# Designing an antibody Fv against TusB

The target is the archaeal sulfurtransferase complex subunit TusB: MKVRYLIWLSNQCTSVREIIEVMKTQGIETDLLLVQDGVYLVDKGCPHTAEIQDLKVKVHALKQHIEERGISARLVVDVDQIEYPELVDLLMEKYDKVISL

The starting Fv, numbered sequentially along each chain: VH: QITLKESGPTLVKPTQTLTLTCTFSGFSLDNPAIRVSWIRQPPGKALEWLASIRSGDRKRYNPSLKSRLTVTKDTSKNQVVLTMTNMDPVDTATYYCAREEKGNFIYWGQGTLVTVSS VL: DIQMTQSPSSLSTSVGDRVTITCRASQDIYYLLAWYQQKPGKAPKLLIYDISSLQSGVASRFSGSGSGTDFTFTISSLQPEDVATYFCQQSNKLPYTFGQGTKLEIK

Backbone model:
């Protein structure tokens, strides 16, 4: 099976374009996991949110962290909103490596 | 060397409960990266994913059938069991168990045809 | 649920011909698309995963392409043993869903 990486973003809205593009040149599929303040990457107020649509990457986010921040109505891309059990499923089953930013 | 085989009744009457057993070899469900899934195919129709189970008793069900489905495992026998309640003639299908990896079904059982008829 | 729609539903062509089958998803499924071959009375066989990656032991005449919602499966030169039904499958969201299939026959 092709190698898949998961980028774990927890701190703030942060540009991910460069790291994802580099991984793609190496033949590595790369998706995002947004937790805590990292969920702001998909909030319409983040200057980097347009990158997500351009990059065509799958975005997972903890639903609880989105709701706690009151941004549910402000999401600008399709976001796979998951619960904690689904997070464990992703980490155990779907990805070969997790990279924390 | 990885094999899966479905077993159970081939004829079921409407309203009865279907119980199918998947017996597998060459791997263990101790590996959390692996799921065993149940998939059915009505004659001449598309495949339909039903349910899956992995280590830690982590289960998933097709929402359209969730109220009728139960999947369990017996780790001592290398078996996964599907139970489907209130069978109807529209549930007539070949039922497969398959090993799932990253959402792909690489290893399949031969399938068992279950006919639901009076 | 994500609907997967294949075209054509059946196809009859000659040995050596190029075969093209399309699959359309009702929403973006990213790279999470697989193609299966199924012969009568047999279980499906995985041919291609992640749009274009060939499964181990699969002949190189099979290929896949596409992105987002529109995907194409190609047999570069049809062989007699390729008579089968072909299905696409998405693994982006549960429930996993399959195309209705394309039945391929030889004239």
């Amino acid at each position: 099976m092709k190698v898949r990486y998961l980028i774990w973003l927890s701190n703030q809205c942060t540009s991910v374009r460069e790291i994802i593009e580099v991984m793609k040149t190496q033949g590595i599929e790369t998706d995002l996991l947004l937790v805590q303040d990292g969920v702001y990457l998909v909030d319409k107020g983040c200057p980097h949110t347009a990158e997500i649509q351009d990059l065509k990457v799958k975005v997972h986010a903890l639903k609880q962290h989105i709701e706690e921040r009151g941004i549910s109505a402000r999401l600008v891309v399709d976001v796979d909103q998951i619960e904690y059990p689904e997070l464990v499923d992703l980490l155990m089953e779907k990805y070969d490596k997790v990279i924390s930013l | 060397q990885i094999t899966l085989k479905e077993s159970g009744p081939t004829l079921v009457k409407p309203t009865q409960t279907l119980t199918l057993t998947c017996t597998f070899s060459g791997f263990s469900l101790d590996n959390p990266a692996i799921r065993v899934s149940w998939i059915r195919q009505p004659p001449g129709k598309a495949l339909e994913w039903l349910a899956s189970i992995r280590s830690g008793d982590r289960k998933r069900y097709n929402p359209s059938l969730k109220s009728r489905l139960t999947v369990t495992k017996d780790t001592s026998k290398n078996q996964v069991v599907l139970t489907m309640t209130n069978m109807d003639p529209v549930d007539t299908a070949t039922y497969y168990c398959a090993r799932e990896e990253k959402g792909n079904f690489i290893y399949w059982g031969q399938g068992t045809l279950v006919t639901v008829s009076s | 649920d994500i609907q997967m729609t294949q075209s054509p539903s059946s196809l009859s062509t000659s040995v050596g011909d190029r075969v093209t089958i399309t699959c359309r998803a009702s929403q973006d499924i990213y790279y999470l698309l697989a193609w299966y071959q199924q012969k009568p009375g047999k279980a499906p066989k995985l041919l291609i995963y992640d749009i274009s990656s060939l499964q181990s032991g699969v002949a190189s005449r099979f290929s896949g392409s596409g992105s987002g919602t529109d995907f194409t499966f190609t047999i570069s030169s049809l062989q007699p043993e390729d008579v089968a039904t072909y299905f696409c499958q998405q693994s982006n969201k549960l429930p996993y869903t399959f195309g209705q299939g394309t039945k391929l026959e030889i004239k």

All structures and binding effects here are model predictions, and experiments might show something different.

## Step 1: VH Arg54 to Trp, Arg58 to Ile, Arg60 to Ser and Lys102 to Phe

Do these swaps improve recognition of the target? No, predicted recognition worsens sharply, and the starting design remains the template, the best so far. The three arginines form salt bridges with a target helix bearing Asp89 and Glu93, while VH Lys102 pairs with target Asp96. The variant cannot be placed reliably, plausibly because so much charge pairing disappears.

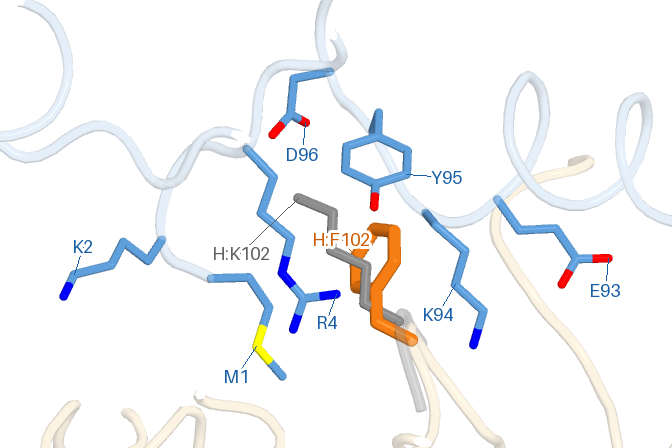
VH Lys102 (gray) to Phe (orange), overlaid on the template's pose, with target residues including Lys94 and Asp96 in blue. Here and below, any dashes link polar atoms that lie close in one sampled model; the discussion ignores those that don't recur across predictions.

## Step 2: VH Ala33 to Arg

Would VH Ala33 to Arg count as affinity-maturing? Yes, it matures predicted affinity, and the variant becomes the template. Alanine only grazes target Met92 and Glu93, and arginine finds no lasting partner. Elsewhere, VL Tyr30 gains contact with target Asp80, while VH Arg54 loses its bridge to target Asp89. These mixed shifts leave the gain unexplained.

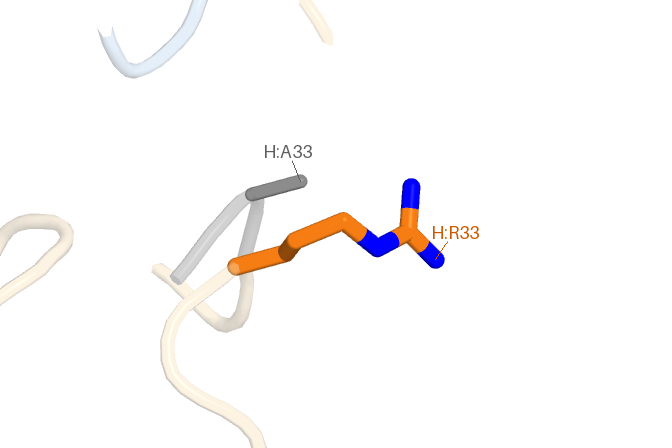
VH Ala33 to Arg, with the old binder overlaid on the new pose and no target residue near enough to draw.

## Step 3: VH Arg58 to Ser

Would VH Arg58 to Ser make binding weaker or stronger? Probably neither; predicted binding is roughly equal, so the template stays. Arginine lies against the target helix and bridges its Asp89 and Glu93, whereas serine just hydrogen-bonds to Asp89. VH Arg54 regains its bridge to that aspartate, which may compensate.

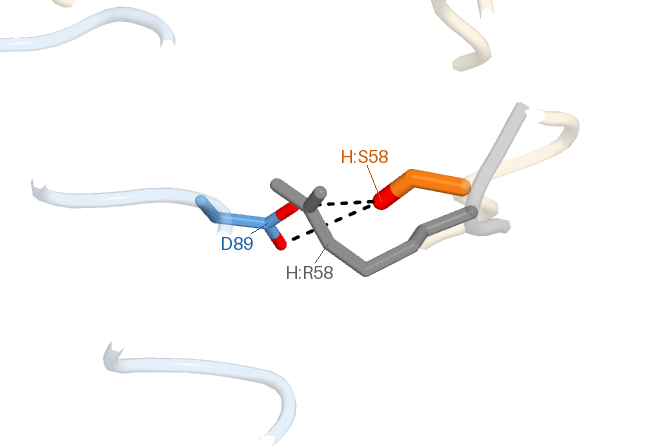
VH Arg58 to Ser beside target Asp89, with the old binder overlaid on the new pose.

## Step 4: VL Tyr30 to Thr

Does VL Tyr30 to Thr improve recognition? No, modelled recognition worsens, and tyrosine stays. It rests against target Lys58, Asp78 and Asp80 and hydrogen-bonds to Asp78. Threonine only brushes target Lys58, apparently too short to span this patch.

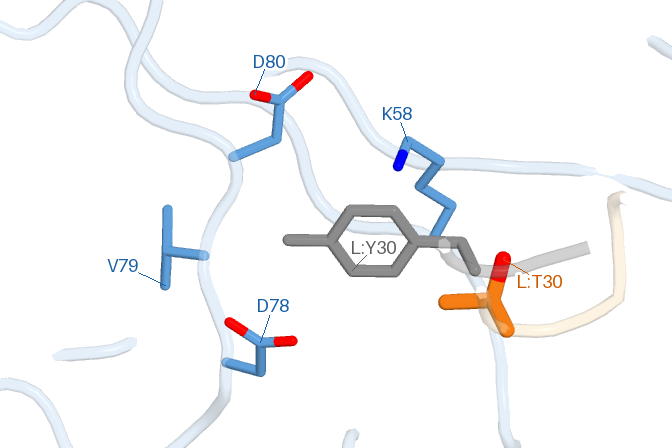
VL Tyr30 to Thr near target Lys58, Asp78 and Asp80.

## Step 5: VH Arg54 to Thr and Gly103 to Ala; VL Tyr30 to Arg and Tyr31 to Lys

Would this combination mature affinity? No, it severely erodes predicted affinity and is dropped. In the template, VH Arg54 bridges target Glu93, VH Gly103 skims target Lys94, and the two tyrosines hydrogen-bond to target Asp78, Arg4 and Asp31. The variant has no dependable binding orientation. Losing both rings may contribute, but no swap is isolated.

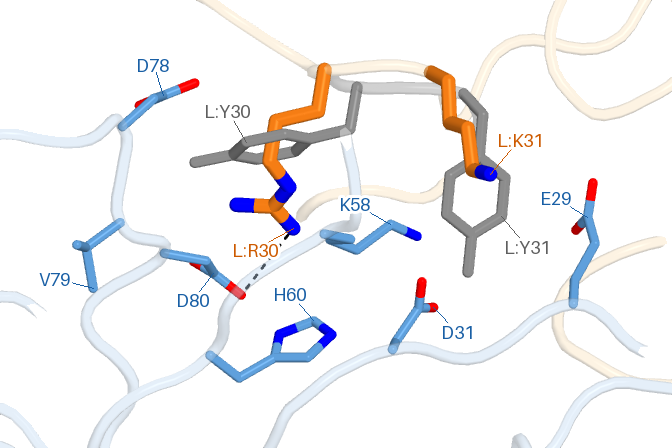
VL Tyr30 to Arg and Tyr31 to Lys near target Asp31, Lys58 and Asp78.

## Step 6: VH Ser55 to Tyr

Would the VH Ser55 to Tyr variant bind more weakly or more strongly? More weakly, the prediction suggests, so serine stays. Serine sits against target Met92, while tyrosine makes no stable contact. The ring may be too bulky to settle there.

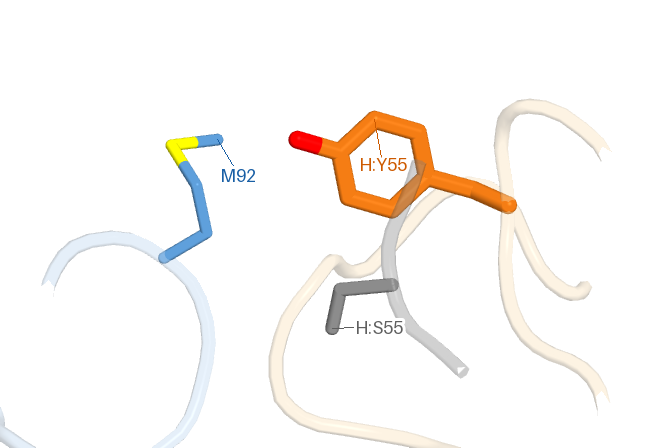
VH Ser55 to Tyr beside target Met92, with the old binder overlaid on the new pose.

## Step 7: VH Lys102 to Glu

Does VH Lys102 to Glu confer better recognition? No, computed recognition is far worse, and the swap is discarded. Lysine bridges target Asp96, lies against target Lys94 and hydrogen-bonds to the target's Lys2 backbone. Glutamate yields no trustworthy complex, probably because it repels Asp96 and cannot donate that hydrogen bond.

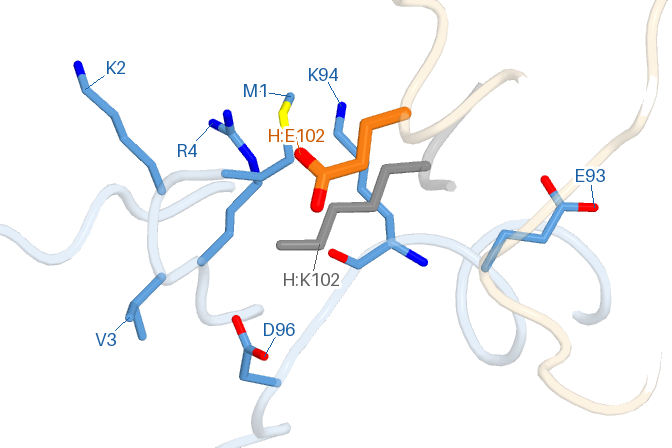
VH Lys102 to Glu near target Lys2, Lys94 and Asp96.

## Step 8: VH Ser55 to Gly; VL Asp28 to Ile, Tyr31 to Val and Ser91 to Val

Would these swaps be affinity-maturing? No, predicted affinity falls steeply, and the template stands. There, VH Ser55 touches target Met92, VL Asp28 sits near the like-charged target Asp78, and VL Ser91 shares a backbone hydrogen bond with target Lys94. Valine cannot reproduce VL Tyr31's hydrogen bonds to target Arg4 and Asp31, but with four swaps and no reliable structure, the cause is uncertain.

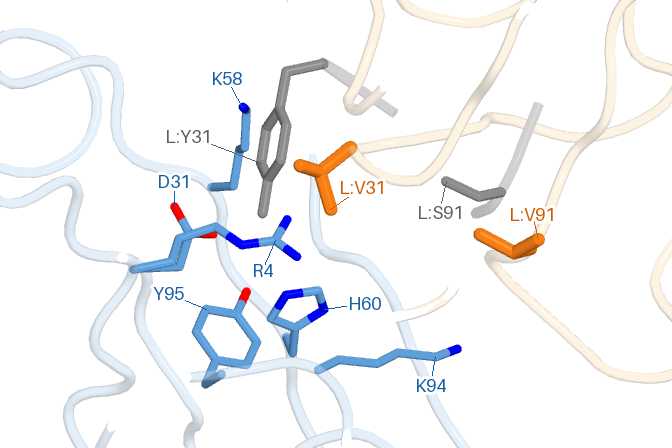
VL Tyr31 to Val and Ser91 to Val near target Arg4, Asp31 and Lys94.

## Step 9: VL Tyr49 to Asp

Would VL Tyr49 to Asp weaken or strengthen binding? It is predicted to weaken it, so tyrosine stays. This framework residue rests on target Met1 and hydrogen-bonds to the target's Lys2 backbone. Aspartate still touches Met1 but loses the bond, presumably for lack of reach, and VL Tyr30 loses its packing against target Asp78 and Asp80.

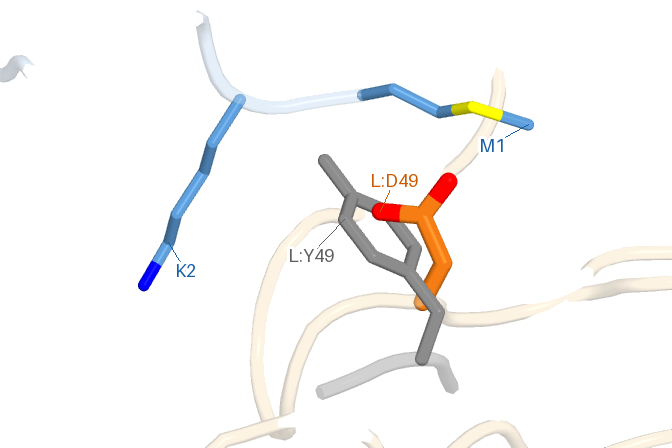
VL Tyr49 to Asp beside target Met1 and Lys2.

## Step 10: VH Lys102 to Arg

Does VH Lys102 to Arg improve recognition? No, predicted recognition worsens, and lysine is retained. Arginine preserves lysine's contacts, adding a bond to the target's Lys94 backbone and contact with target Tyr95. However, VL Tyr30 and Tyr31 lose packing against target Asp80 and Lys58 respectively, so the larger group may shift the Fv.

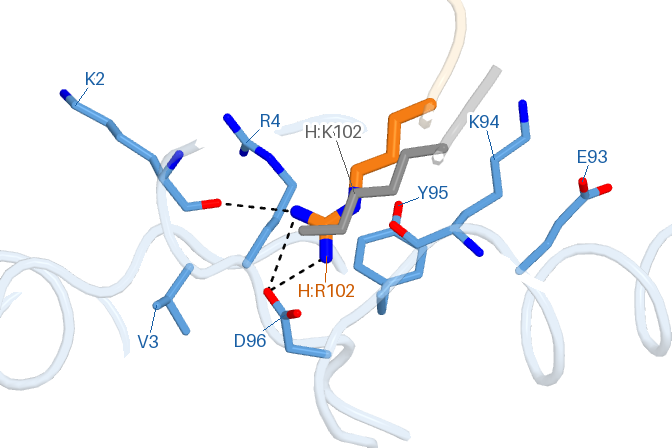
VH Lys102 to Arg near target Lys2, Lys94, Tyr95 and Asp96.

## Step 11: VH Ser55 to Thr

Would VH Ser55 to Thr mature affinity? No, computed affinity stays about flat, and the template is unchanged. Threonine keeps the contact with target Met92 and adds packing and a backbone hydrogen bond with target Glu93. VH Arg54 now approaches the like-charged target Lys94, possibly cancelling the benefit.

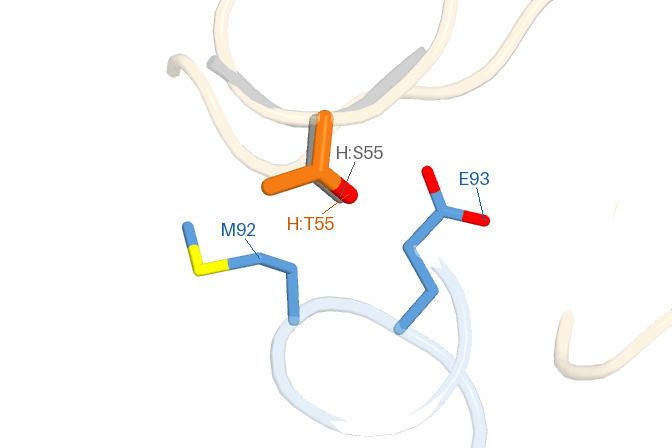
VH Ser55 to Thr beside target Met92 and Glu93.

## Step 12: VL Asn92 to Gln

Would VL Asn92 to Gln make binding weaker or stronger? Stronger, by prediction, and this variant becomes the template. Asparagine hydrogen-bonds only to target Lys58, whereas glutamine also bonds to target Asp80. Its extra methylene probably lets the neutral amide reach both oppositely charged partners.

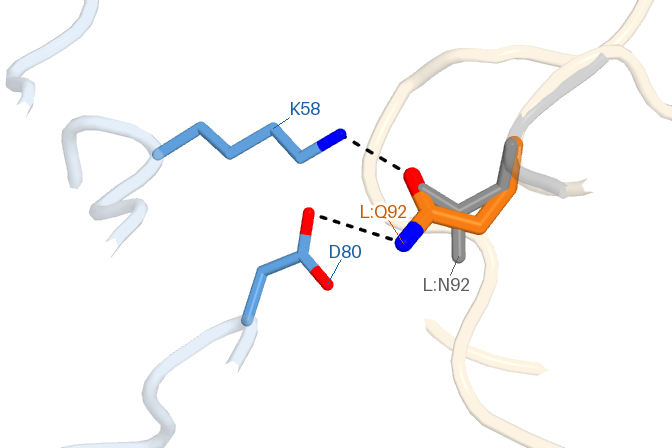
VL Asn92 to Gln beside target Lys58 and Asp80.

## Step 13: VH Ser55 to Tyr and Arg58 to Ser; VL Gln55 to Leu and Gln92 to Asn

Does this set improve recognition? No, modelled recognition worsens, and it is set aside. Neither chain's residue 55 holds a steady target contact before or after. VH Ser58 replaces arginine's salt bridges with a hydrogen bond to target Asp89, and VL Asn92 gives up target Asp80. Steps 6 and 12 make VH Tyr55 and VL Asn92 plausible contributors.

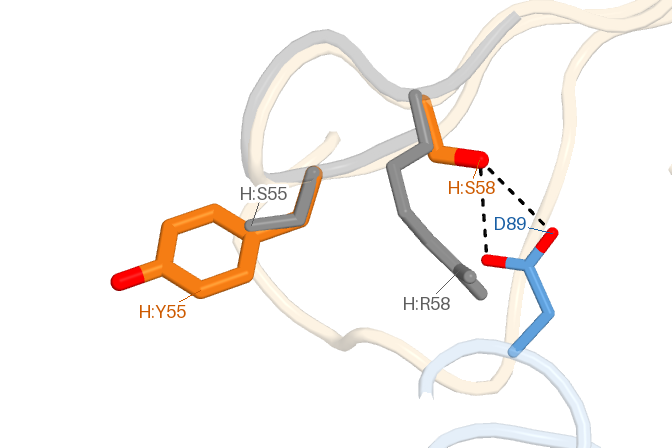
VH Arg58 to Ser and Ser55 to Tyr with target Asp89, the old binder overlaid on the new pose.

## Step 14: VL Tyr49 to Met

Would VL Tyr49 to Met be affinity-maturing? No, it greatly erodes predicted affinity, so tyrosine remains. Like aspartate, methionine touches target Met1 but loses the bond to the target's Lys2 backbone. VL Ser53 also loses its bond to that lysine. Hydrophobic contact alone seems insufficient here.

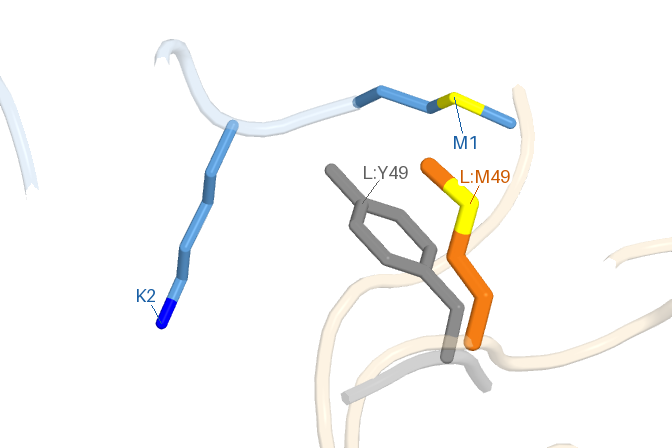
VL Tyr49 to Met beside target Met1 and Lys2.

## Step 15: VL Gln92 to Asp

Would VL Gln92 to Asp leave binding weaker or stronger? Weaker binding is expected, and glutamine stays. Its amide hydrogen-bonds to target Lys58 and Asp80. Aspartate forms a salt bridge with the former but brings negative charge close to the latter, and repulsion likely outweighs the gain.

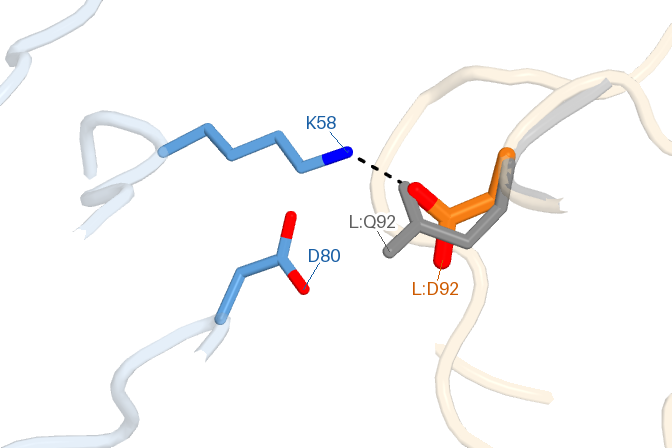
VL Gln92 to Asp beside target Lys58 and Asp80.

## Step 16: VH Pro32 to Asp and Arg58 to Ser; VL Leu32 to Asp and Ser91 to Arg

Do these swaps confer better recognition? Yes, predicted recognition improves, and all four enter the template. VL Asp32 bridges target Lys58, which leucine only grazes, and VH Asp32 rests on target Met92, which proline hardly reaches. VH Ser58 gives up arginine's hold on the target helix, and VL Arg91 brushes target Lys94 where serine has no steady partner. The new salt bridge may help, but credit belongs to the set.

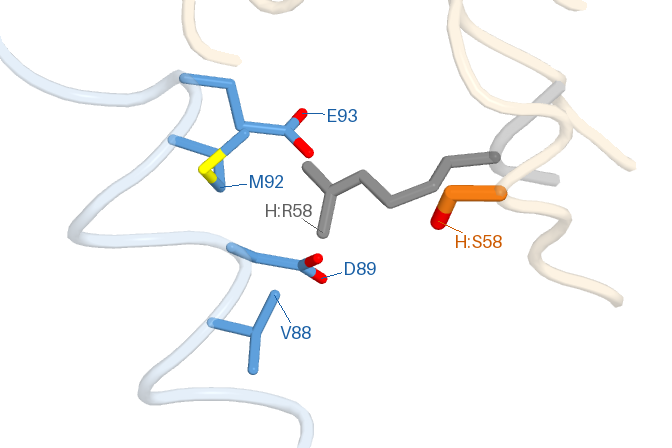
VH Arg58 to Ser near target Val88, Asp89, Met92 and Glu93.

## Step 17: VH Asp32 to Gly, Arg33 to Ser and Arg60 to Lys; VL Asp32 to Arg

Would this group mature affinity? No, computed affinity drops sharply, and the template holds. There, VH Asp32 touches target Met92, VH Arg33 now hydrogen-bonds to the target backbone at Tyr95 and Asp96, and VH Arg60 bridges target Asp89. VL Arg32 could repel aspartate's partner, target Lys58, but the variant's placement is too uncertain to assign a cause.

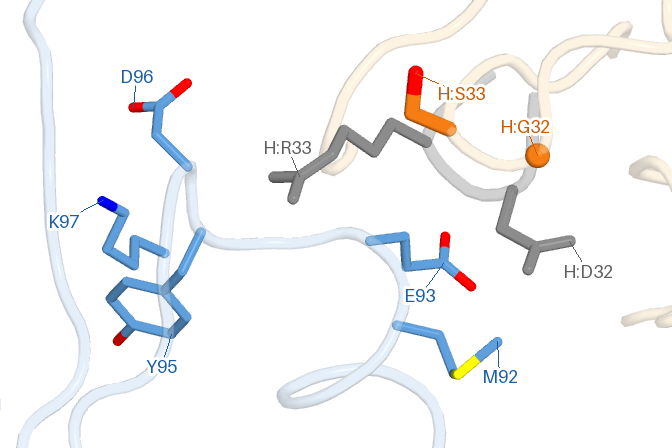
VH Arg33 to Ser and Asp32 to Gly, overlaid on the template's pose, near target Met92, Tyr95 and Asp96.

## Step 18: VL Arg91 to Trp

Would VL Arg91 to Trp make binding weaker or stronger? Much weaker, according to the prediction, so arginine stays. Both residues skim target Lys94, and tryptophan also grazes target Arg4. Its bulk may disturb other contacts: VH Arg33 loses its bond to the target's Asp96 backbone, and VL Tyr30 its packing against target Asp78.

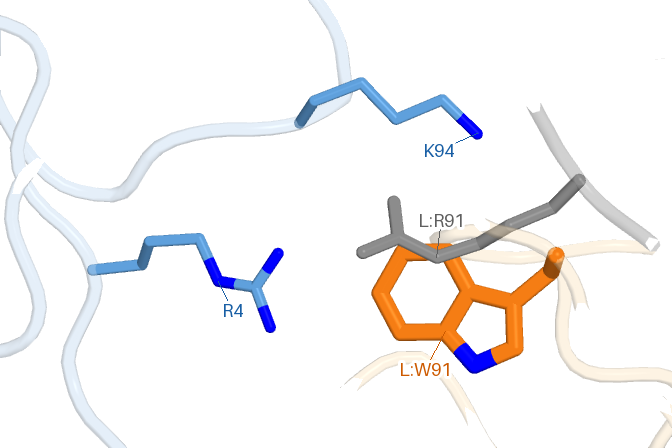
VL Arg91 to Trp near target Arg4 and Lys94.

## The resulting design

The best design comes from step 16 and is predicted to bind far better than the start. It carries VH Pro32 to Asp, Ala33 to Arg and Arg58 to Ser, with VL Leu32 to Asp, Ser91 to Arg and Asn92 to Gln.

Its sequence: VH: QITLKESGPTLVKPTQTLTLTCTFSGFSLDNDRIRVSWIRQPPGKALEWLASIRSGDSKRYNPSLKSRLTVTKDTSKNQVVLTMTNMDPVDTATYYCAREEKGNFIYWGQGTLVTVSS VL: DIQMTQSPSSLSTSVGDRVTITCRASQDIYYDLAWYQQKPGKAPKLLIYDISSLQSGVASRFSGSGSGTDFTFTISSLQPEDVATYFCQQRQKLPYTFGQGTKLEIK

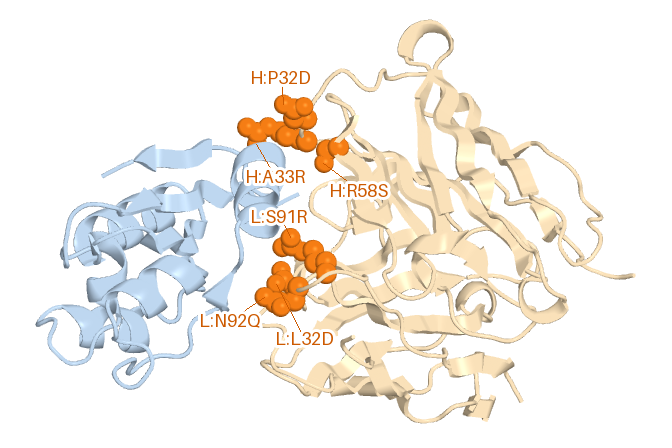
The final complex, with the target pale blue, the binder pale orange and side chains changed from the start as orange spheres.

## What TusB wants from a binder

The predictions favor positive VH side chains facing target Asp89, Glu93 and Asp96: arginines at 33, 35, 54 and 60, and lysine at 102. VH Arg58 is dispensable, and VH 55 suits a small serine or threonine.

On VL, they favor tyrosines at 30, 31 and 49, which combine packing with hydrogen bonds, although Tyr31 is never swapped alone. Target Lys58 and Asp80 suit a long, neutral amide at VL 92, while VL Asp32 and Asp50 complement target Lys58 and Arg4.

They disfavor shortening VL Tyr30, losing VL Tyr49's hydrogen bond, large rings at VH 55 or VL 91, and acids at VH 102 or VL 92. Even the conservative arginine at VH 102 lowers predicted affinity, despite its added local contacts.